The target was the outer-membrane lipoprotein LolB from Acidovorax.

Target sequence: MVAKPERPYWSGRLALQMEEESAQSFSALFELEGSEDQGELILLSPLGNTLGKLKWSSEGATLQTGQQEQTSHSLDALLAQVTGEAIPIKAIFDWLRGIETNAAGWVADLSALSQGRITAQRSDPKPKAILRIAFTH

Starting antibody Fv, with VH and VL each numbered sequentially: VH: QVQLVQSGAEVKKPGASVKVSCKASGYNFYRGIIEWVRQAPRQGLEWMGEIIPRFGTTRLNQKFKDRVTMTRDTSTSTVYMELSSLRSEDTAVYYCARSPAGSAPYYWGQGTLVTVSS VL: DIVMTQTPLSLSVTPGQPASISCRSSQSLLDDLGTTLLYWYLHKPGQPPQLLIYEVSNRVSGVPDRFSGSGSGTDFTLKISRVEAEDVGVYYCMQSLQGPRTFGGGTKVEIK

Backbone model:
Amino acid sequence: MVAKPERPYWSGRLALQMEEESAQSFSALFELEGSEDQGELILLSPLGNTLGKLKWSSEGATLQTGQQEQTSHSLDALLAQVTGEAIPIKAIFDWLRGIETNAAGWVADLSALSQGRITAQRSDPKPKAILRIAFTH
Amino acid sequence: QVQLVQSGAEVKKPGASVKVSCKASGYNFYRGIIEWVRQAPRQGLEWMGEIIPRFGTTRLNQKFKDRVTMTRDTSTSTVYMELSSLRSEDTAVYYCARSPAGSAPYYWGQGTLVTVSS
Amino acid sequence: DIVMTQTPLSLSVTPGQPASISCRSSQSLLDDLGTTLLYWYLHKPGQPPQLLIYEVSNRVSGVPDRFSGSGSGTDFTLKISRVEAEDVGVYYCMQSLQGPRTFGGGTKVEIK
């Protein structure tokens, strides 16, 4: 596989917390490459072990976990199998570019974007969820 | 398997420069970061800085900012740390390390002893 | 820079006895994502540093369960429930909350 260094790339940490829980419901390191139309998201343990690898294109999306692979037309539903919630990956690309797109009940706070931070909330459906992203470019 | 292999030991005089290499293998070099940590004799560990190989961008410990340069060669999957204006207190073992997605140093090179003596 | 202070500077431990190492940071290591970015390393002579515990309390795969990490905010502890000969070396805490990454001064653990 030949890497394409000119494609957009972000890495960092993300955390998902459900309202009224004292601990994160999911957290991981991530590596995100590409665009909303074609890309790859790798979720990693803090030690770099792959928790899940998501790839998408015009032909659909795949999720690889360990030696298992699943295919779907719903990228967000595949991601939910790893994270526990449907996170709007396409909206994340807008947020990374500074565009406050609302998607699937998620609303982003981009006030700290220049410091590599995104906070997003989904108030409906319940329970309320908070997604926090710390990234570098 | 992830592997970081560093260049060999060096002996330098005060005022000289040293350039230590760190060749990476067993993962996609364009992902994550590589960091440099040193340990002087009878001293603790000291973080010097990091490089993002995909972009060539660096973040350096302010203590070394004017004397350290970090670069990479993507064609050989190698990063370099160059320390200039060497002093005797720069005598140390220098380590490169990989931090998956920038989290914390986890995969380490074998270390490179740099001795600065007159 | 975040200052990391370890105590004691050294421990001489009878084999099979417990050991406890304290690490204090000059500010809270809890980040705005809800993760406390505190790590423990073991450095044996002739080897690179080895990560033992990540994010306060999580053992790296292959690290024996006699090692445990705990703490919050600014106060952290590494415990070895029964020290063995292979545990000899210098232990460091490290923070990843802010650059530069900073290490504690180290705690040398020896068998007596």
């Amino acid at each position: 596989m030949v890497a394409k260094p000119e494609r957009p790339y972000w890495s960092g940490r993300l955390a998902l917390q459900m309202e009224e829980e004292s601990a994160q419901s999911f957290s991981a390191l991530f590596e995100l490459e590409g665009s909303e139309d074609q890309g790859e998201l790798i979720l990693l343990s803090p030690l770099g072990n792959t928790l899940g690898k998501l790839k998408w294109s015009s032909e659909g999306a795949t999720l690889q976990t360990g030696q298992q692979e699943q295919t779907s037309h719903s990228l967000d539903a595949l991601l939910a199998q790893v994270t526990g919630e449907a996170i709007p990956i396409k909206a994340i690309f807008d947020w990374l570019r500074g565009i406050e797109t609302n998607a699937a009940g998620w609303v982003a706070d981009l006030s700290a974007l220049s410091q590599g931070r995104i906070t997003a909330q989904r108030s409906d459906p319940k329970p309320k969820a908070i997604l926090r992203i710390a990234f570098t470019h | 398997q992830v592997q970081l292999v560093q260049s060999g030991a060096e002996v330098k005089k005060p005022g000289a420069s040293v350039k230590v290499s760190c060749k990476a293998s067993g993962y996609n070099f364009y992902r994550g970061i590589i960091e440099w940590v040193r340990q002087a004799p009878r001293q603790g560990l000291e973080w010097m800085g990091e490089i993002i190989p995909r972009f060539g961008t660096t973040r350096l410990n302010q203590k070394f900012k004017d004397r350290v340069t970090m670069t990479r060669d993507t064609s050989t999957s190698t990063v370099y740390m160059e320390l200039s204006s060497l002093r005797s207190e720069d005598t140390a073992v220098y380590y490169c390390a990989r931090s998956p997605a920038g989290s914390a140093p986890y995969y380490w090179g074998q270390g490179t002893l740099v001795t600065v003596s007159s | 820079d975040i200052v990391m202070t370890q105590t004691p500077l050294s421990l001489s431990v009878t084999p099979g006895q417990p050991a406890s190492i304290s690490c204090r940071s000059s500010q809270s290591l809890l980040d705005d994502l809800g993760t406390t970015l505190l790590y423990w390393y073991l450095h044996k002579p002739g080897q690179p540093p080895q990560l033992l515990i990540y994010e306060v309390s999580n053992r790296v795969s292959g690290v024996p369960d006699r090692f445990s990490g705990s703490g919050s905010g600014t106060d952290f502890t590494l415990k070895i429930s029964r020290v063995e000969a292979e545990d000899v070396g210098v232990y460091y805490c490290m923070q990843s909350l802010q650059g530069p990454r900073t290490f504690g001064g180290g705690t040398k653990v020896e068998i007596k």

All structures and binding outcomes described here were computed by a structure prediction model, and none was measured in an experiment.

The first mutant changed R to F at VH position 54, in CDR-H2, and was predicted to be tolerated, with no real gain. Arginine had rested against target Y9 and formed a salt bridge with target E33. Phenylalanine kept Y9 and added target R7, but the bridge disappeared, as did contacts elsewhere with target H137, I133 and Q24. The ring's packing may have offset these losses. The starting sequence remained the working design.

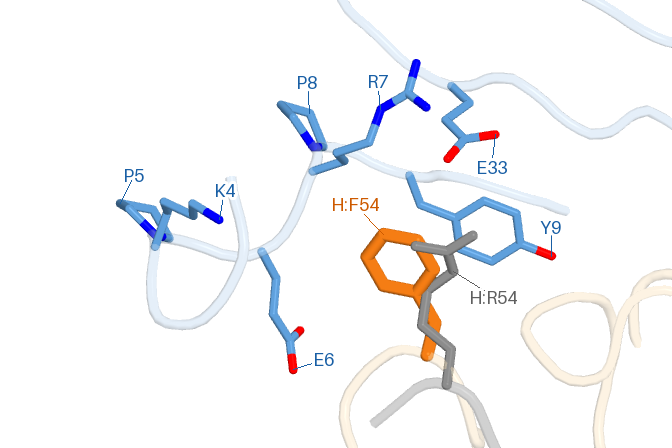
R to F at VH position 54, with the old side chain in gray, the new one in orange, and target residues including R7, Y9 and E33 in blue. Dashes in these pictures mark polar contacts in a single prediction; the text goes by what most predictions agree on, which may be fewer bonds.

Changing T to F at VL position 35, in CDR-L1, had a negative predicted effect. Threonine's hydrogen bond to target Q24 gave way to packing against target R13 and S27. Elsewhere, VH R31 came near target K53, another positive charge, suggesting that the bulky ring had shifted the fit unfavorably.

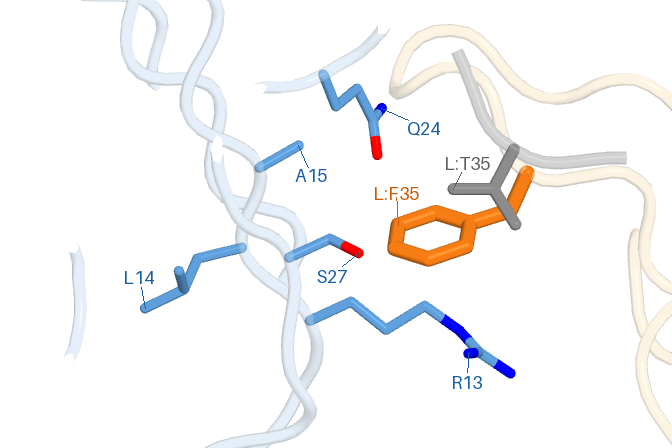
T to F at VL position 35, with target R13, Q24 and S27.

The mutation V to I at VL position 60, in CDR-L2, was predicted to be severely damaging. Valine had sat against target L47, whereas with isoleucine the model could not place the antibody reliably. There were thus no new contacts to explain why one extra carbon cost so much.

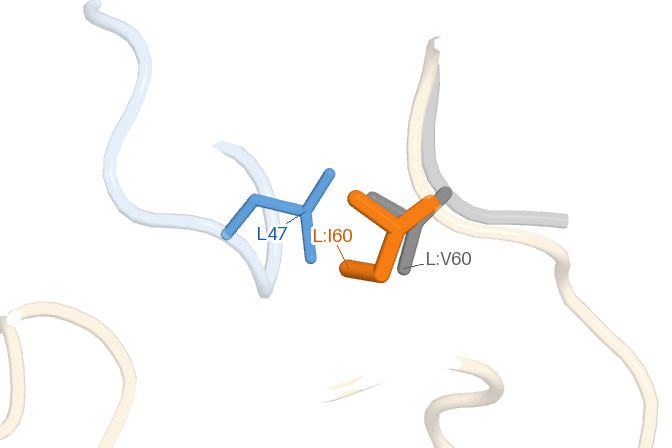
V to I at VL position 60, with target L47.

A double mutant combined R to M at VH position 54 with Y to E at VH position 106, in CDR-H3. It was far inferior by the score and yielded no trustworthy complex. Methionine could not keep the salt bridge to target E33, and glutamate put a charge where tyrosine had covered the hydrophobic target L47. The latter seemed the harsher change, but neither was tested alone.

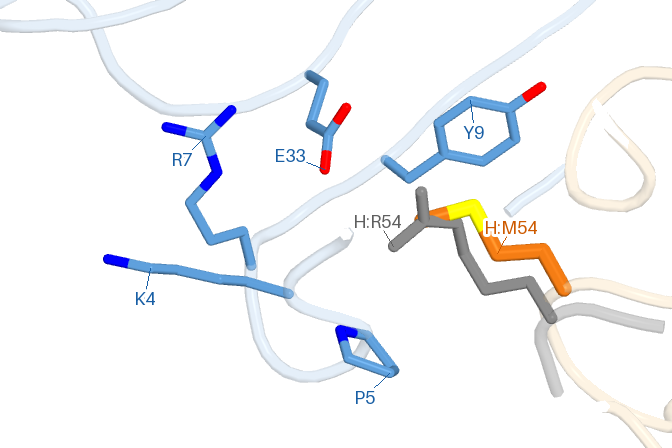
R to M at VH position 54, overlaid on the working design's pose, with target Y9 and E33.

For Y to W at VL position 54, a framework site, the predicted effect was strongly negative. Tyrosine had lain against P46 and L47 in a target loop, and with tryptophan the binding geometry became uncertain. The larger ring may not have fitted against that loop.

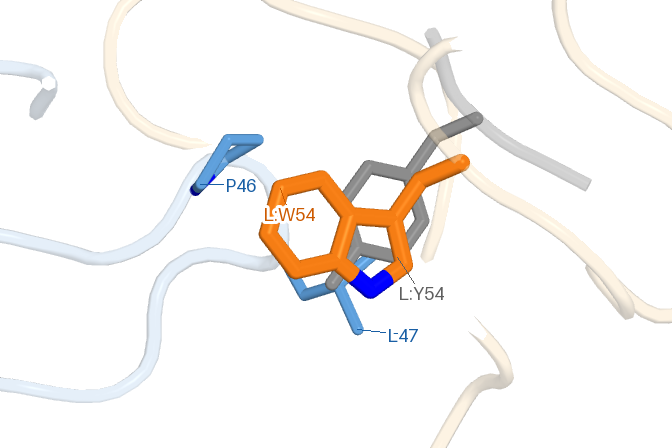
Y to W at VL position 54, with target P46 and L47.

The next mutant, V to D at VL position 60, was predicted to be damaging. Aspartate still touched target L47, now joined by VL L51, while VL L33 lost target I133. A carboxylate was probably a poor partner for leucine, although hydrophobicity alone could not explain this position, since isoleucine had fared worse.

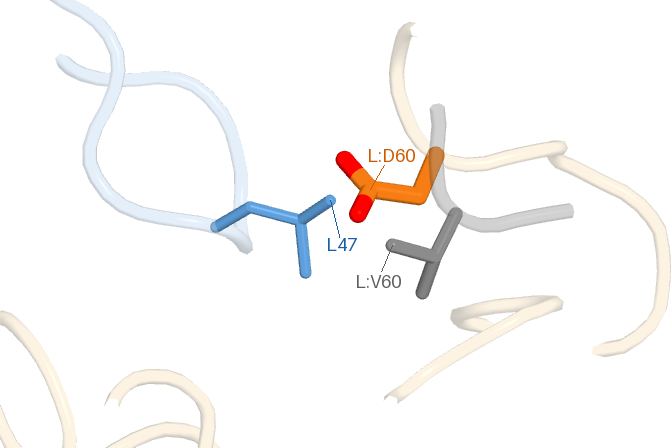
V to D at VL position 60, with target L47.

Changing F to L at VH position 55, in CDR-H2, was predicted to be tolerated but brought no advantage, so it was not kept. Phenylalanine had packed against target H137, which leucine only grazed. The salt bridge from VH R54 to target E33 and the hydrogen bond from VL T35 to target Q24 also vanished, suggesting that neither was essential.

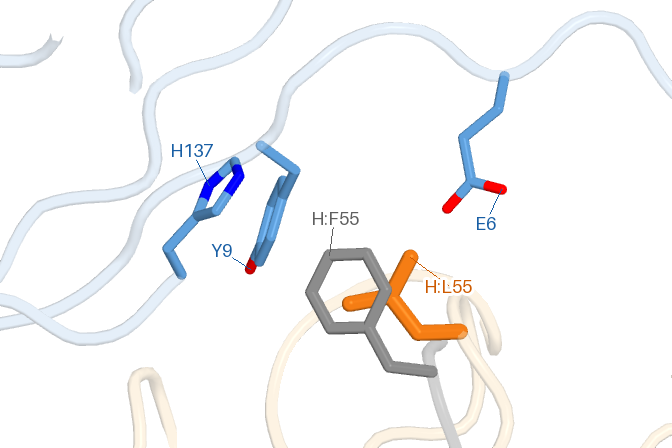
F to L at VH position 55, with target Y9 and H137.

The mutant carrying T to Y at VL position 35 was inferior by the score. In place of threonine's bond to target Q24, tyrosine leaned on target R13 and hydrogen-bonded to the backbone of target L14 and A28. As with phenylalanine, however, VH R31 approached the like-charged target K53. The new bonds apparently did not repay the cost of accommodating a ring here.

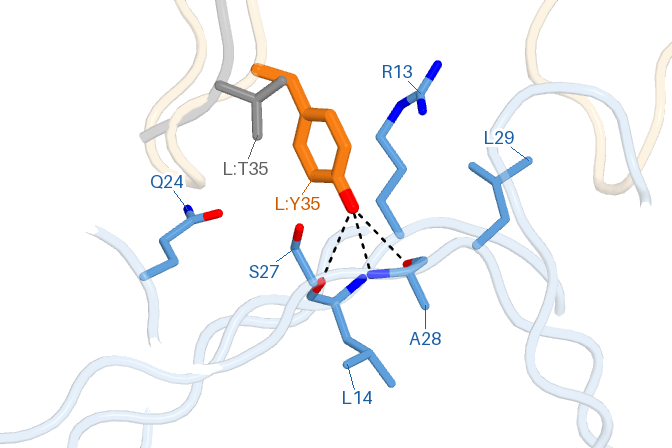
T to Y at VL position 35, with target R13, L14, Q24 and A28.

The mutation R to Y at VH position 54 was predicted to be advantageous. Tyrosine gave up the salt bridge to target E33, but stayed on target Y9, reached target P5 and hydrogen-bonded to the backbone of target R7. Because phenylalanine had been neutral in the same background, the hydroxyl was the likely source of the gain. This mutant became the working design.

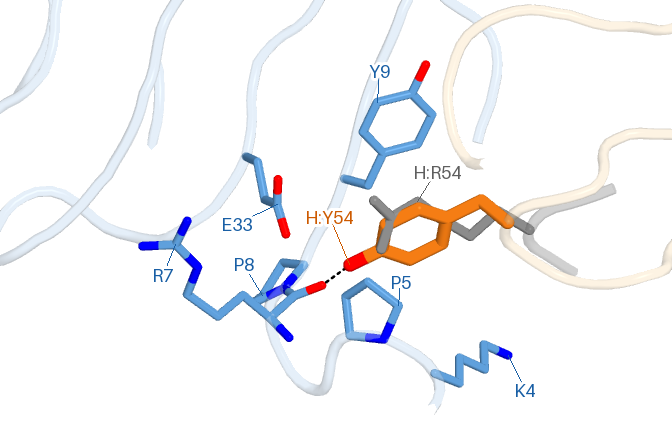
R to Y at VH position 54, with target P5, R7, Y9 and E33.

Next, Y to I at VH position 54 was paired with L to E at VL position 33, in CDR-L1. The predicted effect was strongly negative, and the model settled on no dependable arrangement. Isoleucine removed the ring and hydroxyl that had engaged target P5, R7 and Y9. Glutamate introduced a charge where leucine had nestled among target R13, L14, A15, R132 and A134. Either mutation, or both, could have been responsible.

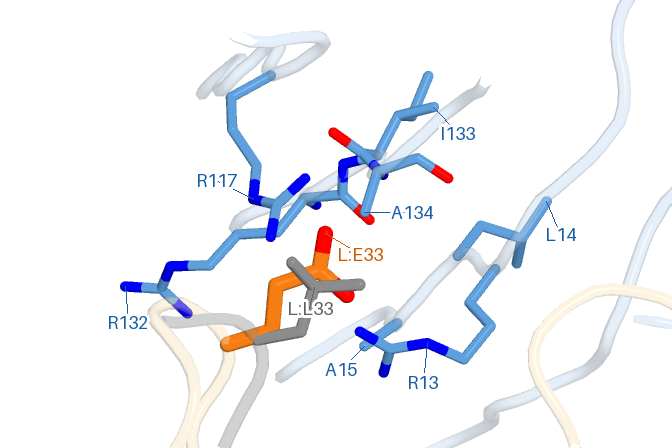
L to E at VL position 33, overlaid on the working design's pose, with target R13, L14, A15, R132 and A134.

Changing L to D at VL position 37, also in CDR-L1, was predicted to be highly damaging. Leucine had packed against target R13, and aspartate formed a salt bridge with it instead. VL T35 also gained contacts with R13, and VH Y54 with target R7, so the contacts alone did not explain the drop. One possibility was that the bridge could not repay the cost of stripping water from aspartate.

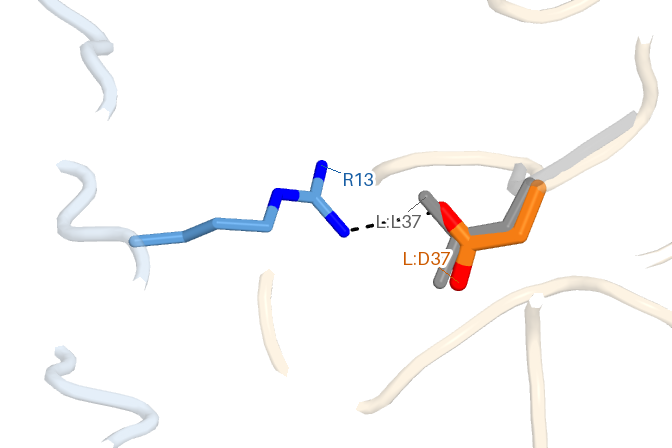
L to D at VL position 37, with target R13.

With S to L at VH position 103, in CDR-H3, the mutant was far inferior by the score. Serine had fitted against target L29. Leucine met target R13 instead, and nearby VH P100 lost its contact with target L47. The larger side chain probably disturbed the seating of the CDR loop.

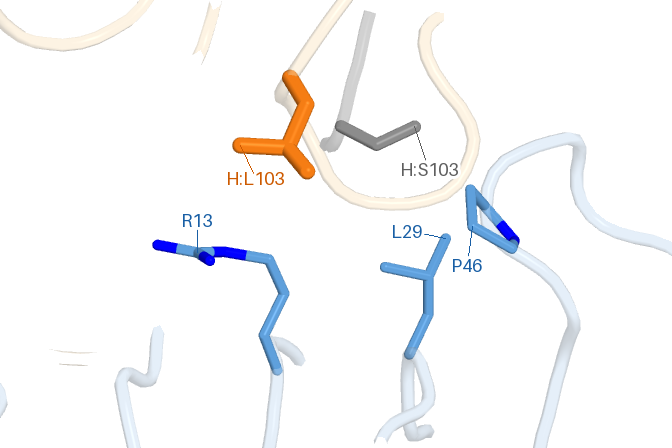
S to L at VH position 103, with target R13, L29 and P46.

For F to Y at VH position 55, the predicted effect was positive. In the working design, phenylalanine had touched target Y9 and H137. Tyrosine preserved that packing and added a hydrogen bond to the backbone of Y9. The hydroxyl appeared to supply a polar anchor without displacing the ring, and VH Y55 was carried forward alongside VH Y54.

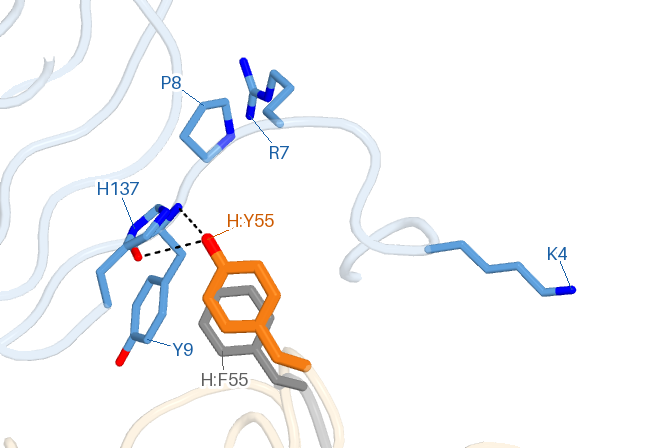
F to Y at VH position 55, with target Y9 and H137.

The mutation Y to E at VH position 54 was predicted to be severely damaging. Tyrosine had by now packed against target P5, Y9 and E33, with hydrogen bonds to E33 and the R7 backbone. Glutamate retained only Y9. In addition, VH G32 and Y55 lost contacts with target Y9, and VH R31 lost its salt bridge to target E40. Repulsion from target E33 may have compounded the loss of the ring.

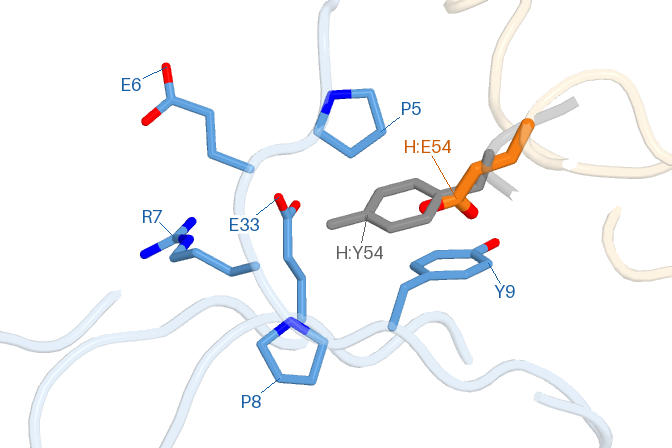
Y to E at VH position 54, with target P5, R7, Y9 and E33.

Another double mutant joined I to E at VH position 33, in CDR-H1, with Y to I at VH position 106. It was superior by the score. VH I33 had made no steady contact, and glutamate only brushed target T136. Isoleucine at 106 kept tyrosine's packing against target L47, while neighboring VH Y107 gained a hydrogen bond to the L47 backbone. That bond may have helped outweigh the loss of VH P100's contact with L47 and VH S103's bond to the target P46 backbone. Neither mutation could be credited separately, and both entered the working design.

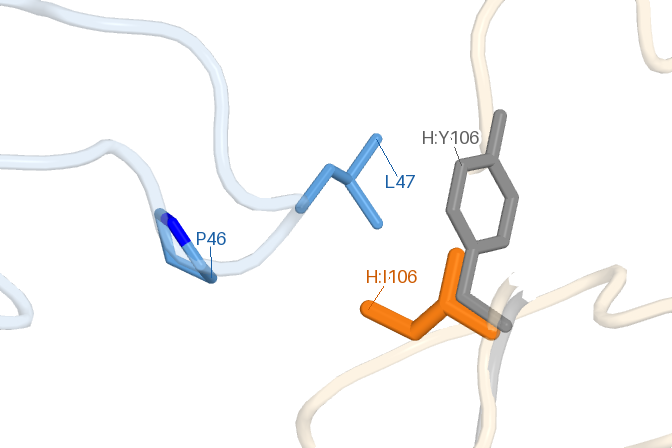
Y to I at VH position 106, with target P46 and L47.

Changing Y to V at VH position 54 had a negative predicted effect. Tyrosine had spanned target P5, R7, Y9 and E33, whereas valine reached only Y9. Its side chain offered no hydrogen bond and was presumably too short to cover the patch.

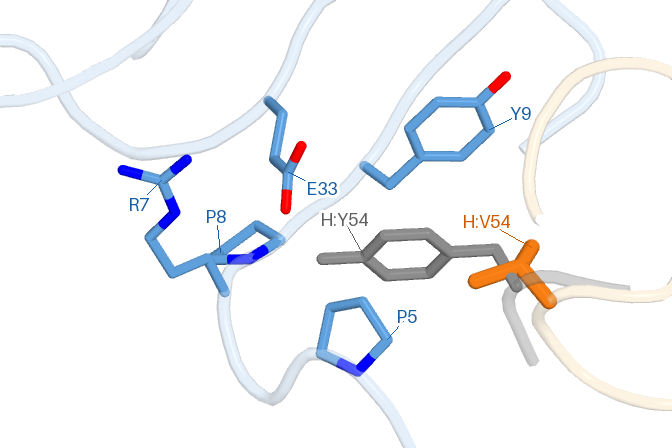
Y to V at VH position 54, with target P5, R7, Y9 and E33.

Combining Y to R at VH position 54 with T to F at VL position 35 was predicted to be damaging. Arginine kept target Y9 and the bond to the R7 backbone, and bridged to target E33, but its packing was narrower than tyrosine's. VH Y55 also lost target H137. Phenylalanine pressed against target R13, A15 and S27, where threonine had only skimmed R13. Earlier single mutants had favored tyrosine and threonine at these respective sites, so both mutations may have contributed.

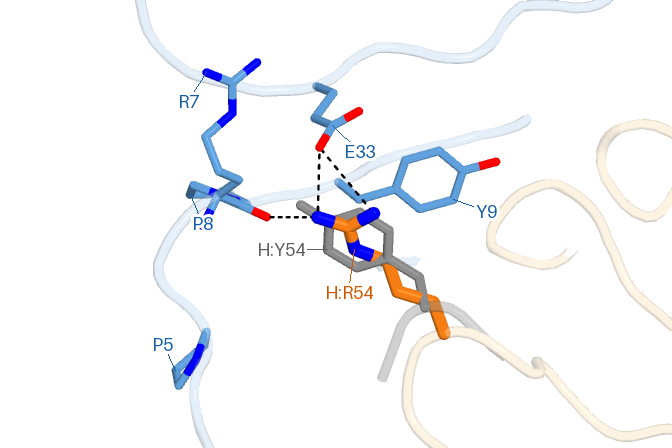
Y to R at VH position 54, with target P5, R7, Y9 and E33.

The best design overall therefore carried I to E at position 33, R to Y at position 54, F to Y at position 55 and Y to I at position 106, all in VH. It was far superior to the start by the score, and its interface was predicted with confidence.

Final sequence: VH: QVQLVQSGAEVKKPGASVKVSCKASGYNFYRGEIEWVRQAPRQGLEWMGEIIPYYGTTRLNQKFKDRVTMTRDTSTSTVYMELSSLRSEDTAVYYCARSPAGSAPIYWGQGTLVTVSS VL: DIVMTQTPLSLSVTPGQPASISCRSSQSLLDDLGTTLLYWYLHKPGQPPQLLIYEVSNRVSGVPDRFSGSGSGTDFTLKISRVEAEDVGVYYCMQSLQGPRTFGGGTKVEIK

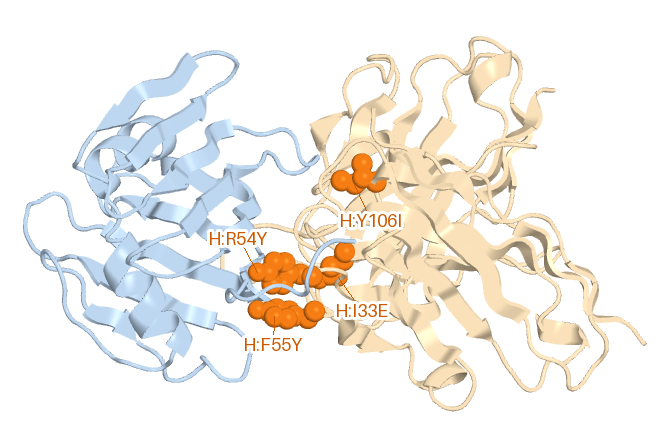
The whole final complex, with the target in pale blue, the antibody in pale orange and the side chains that differ from the start as orange spheres.

Taken together, the predictions favored tyrosines at VH positions 54 and 55, whose rings packed around target Y9 while their hydroxyls could reach the target backbone. Beside them, the positive VH R31 paired with target E31, E33 and E40. Around target L47, the preferred set was VH I106, VL Y54 and VL V60 for packing, with VH Y107 bonding to the backbone, although I106 was only tested together with VH E33. Target L29 was met by the small VH A101 and S103. Around target R13, the favored design kept leucines at VL positions 33 and 37 and a compact threonine at 35, leaving VL D31 and D32 to pair with target R13 and R117.

The predictions disfavored extra bulk at VL positions 35, 54 and 60 and at VH position 103, as well as acidic residues at VH position 54 and VL positions 37 and 60. New polar contacts appeared most useful when they came with well-fitted packing, and did not rescue a side chain of unsuitable size or character.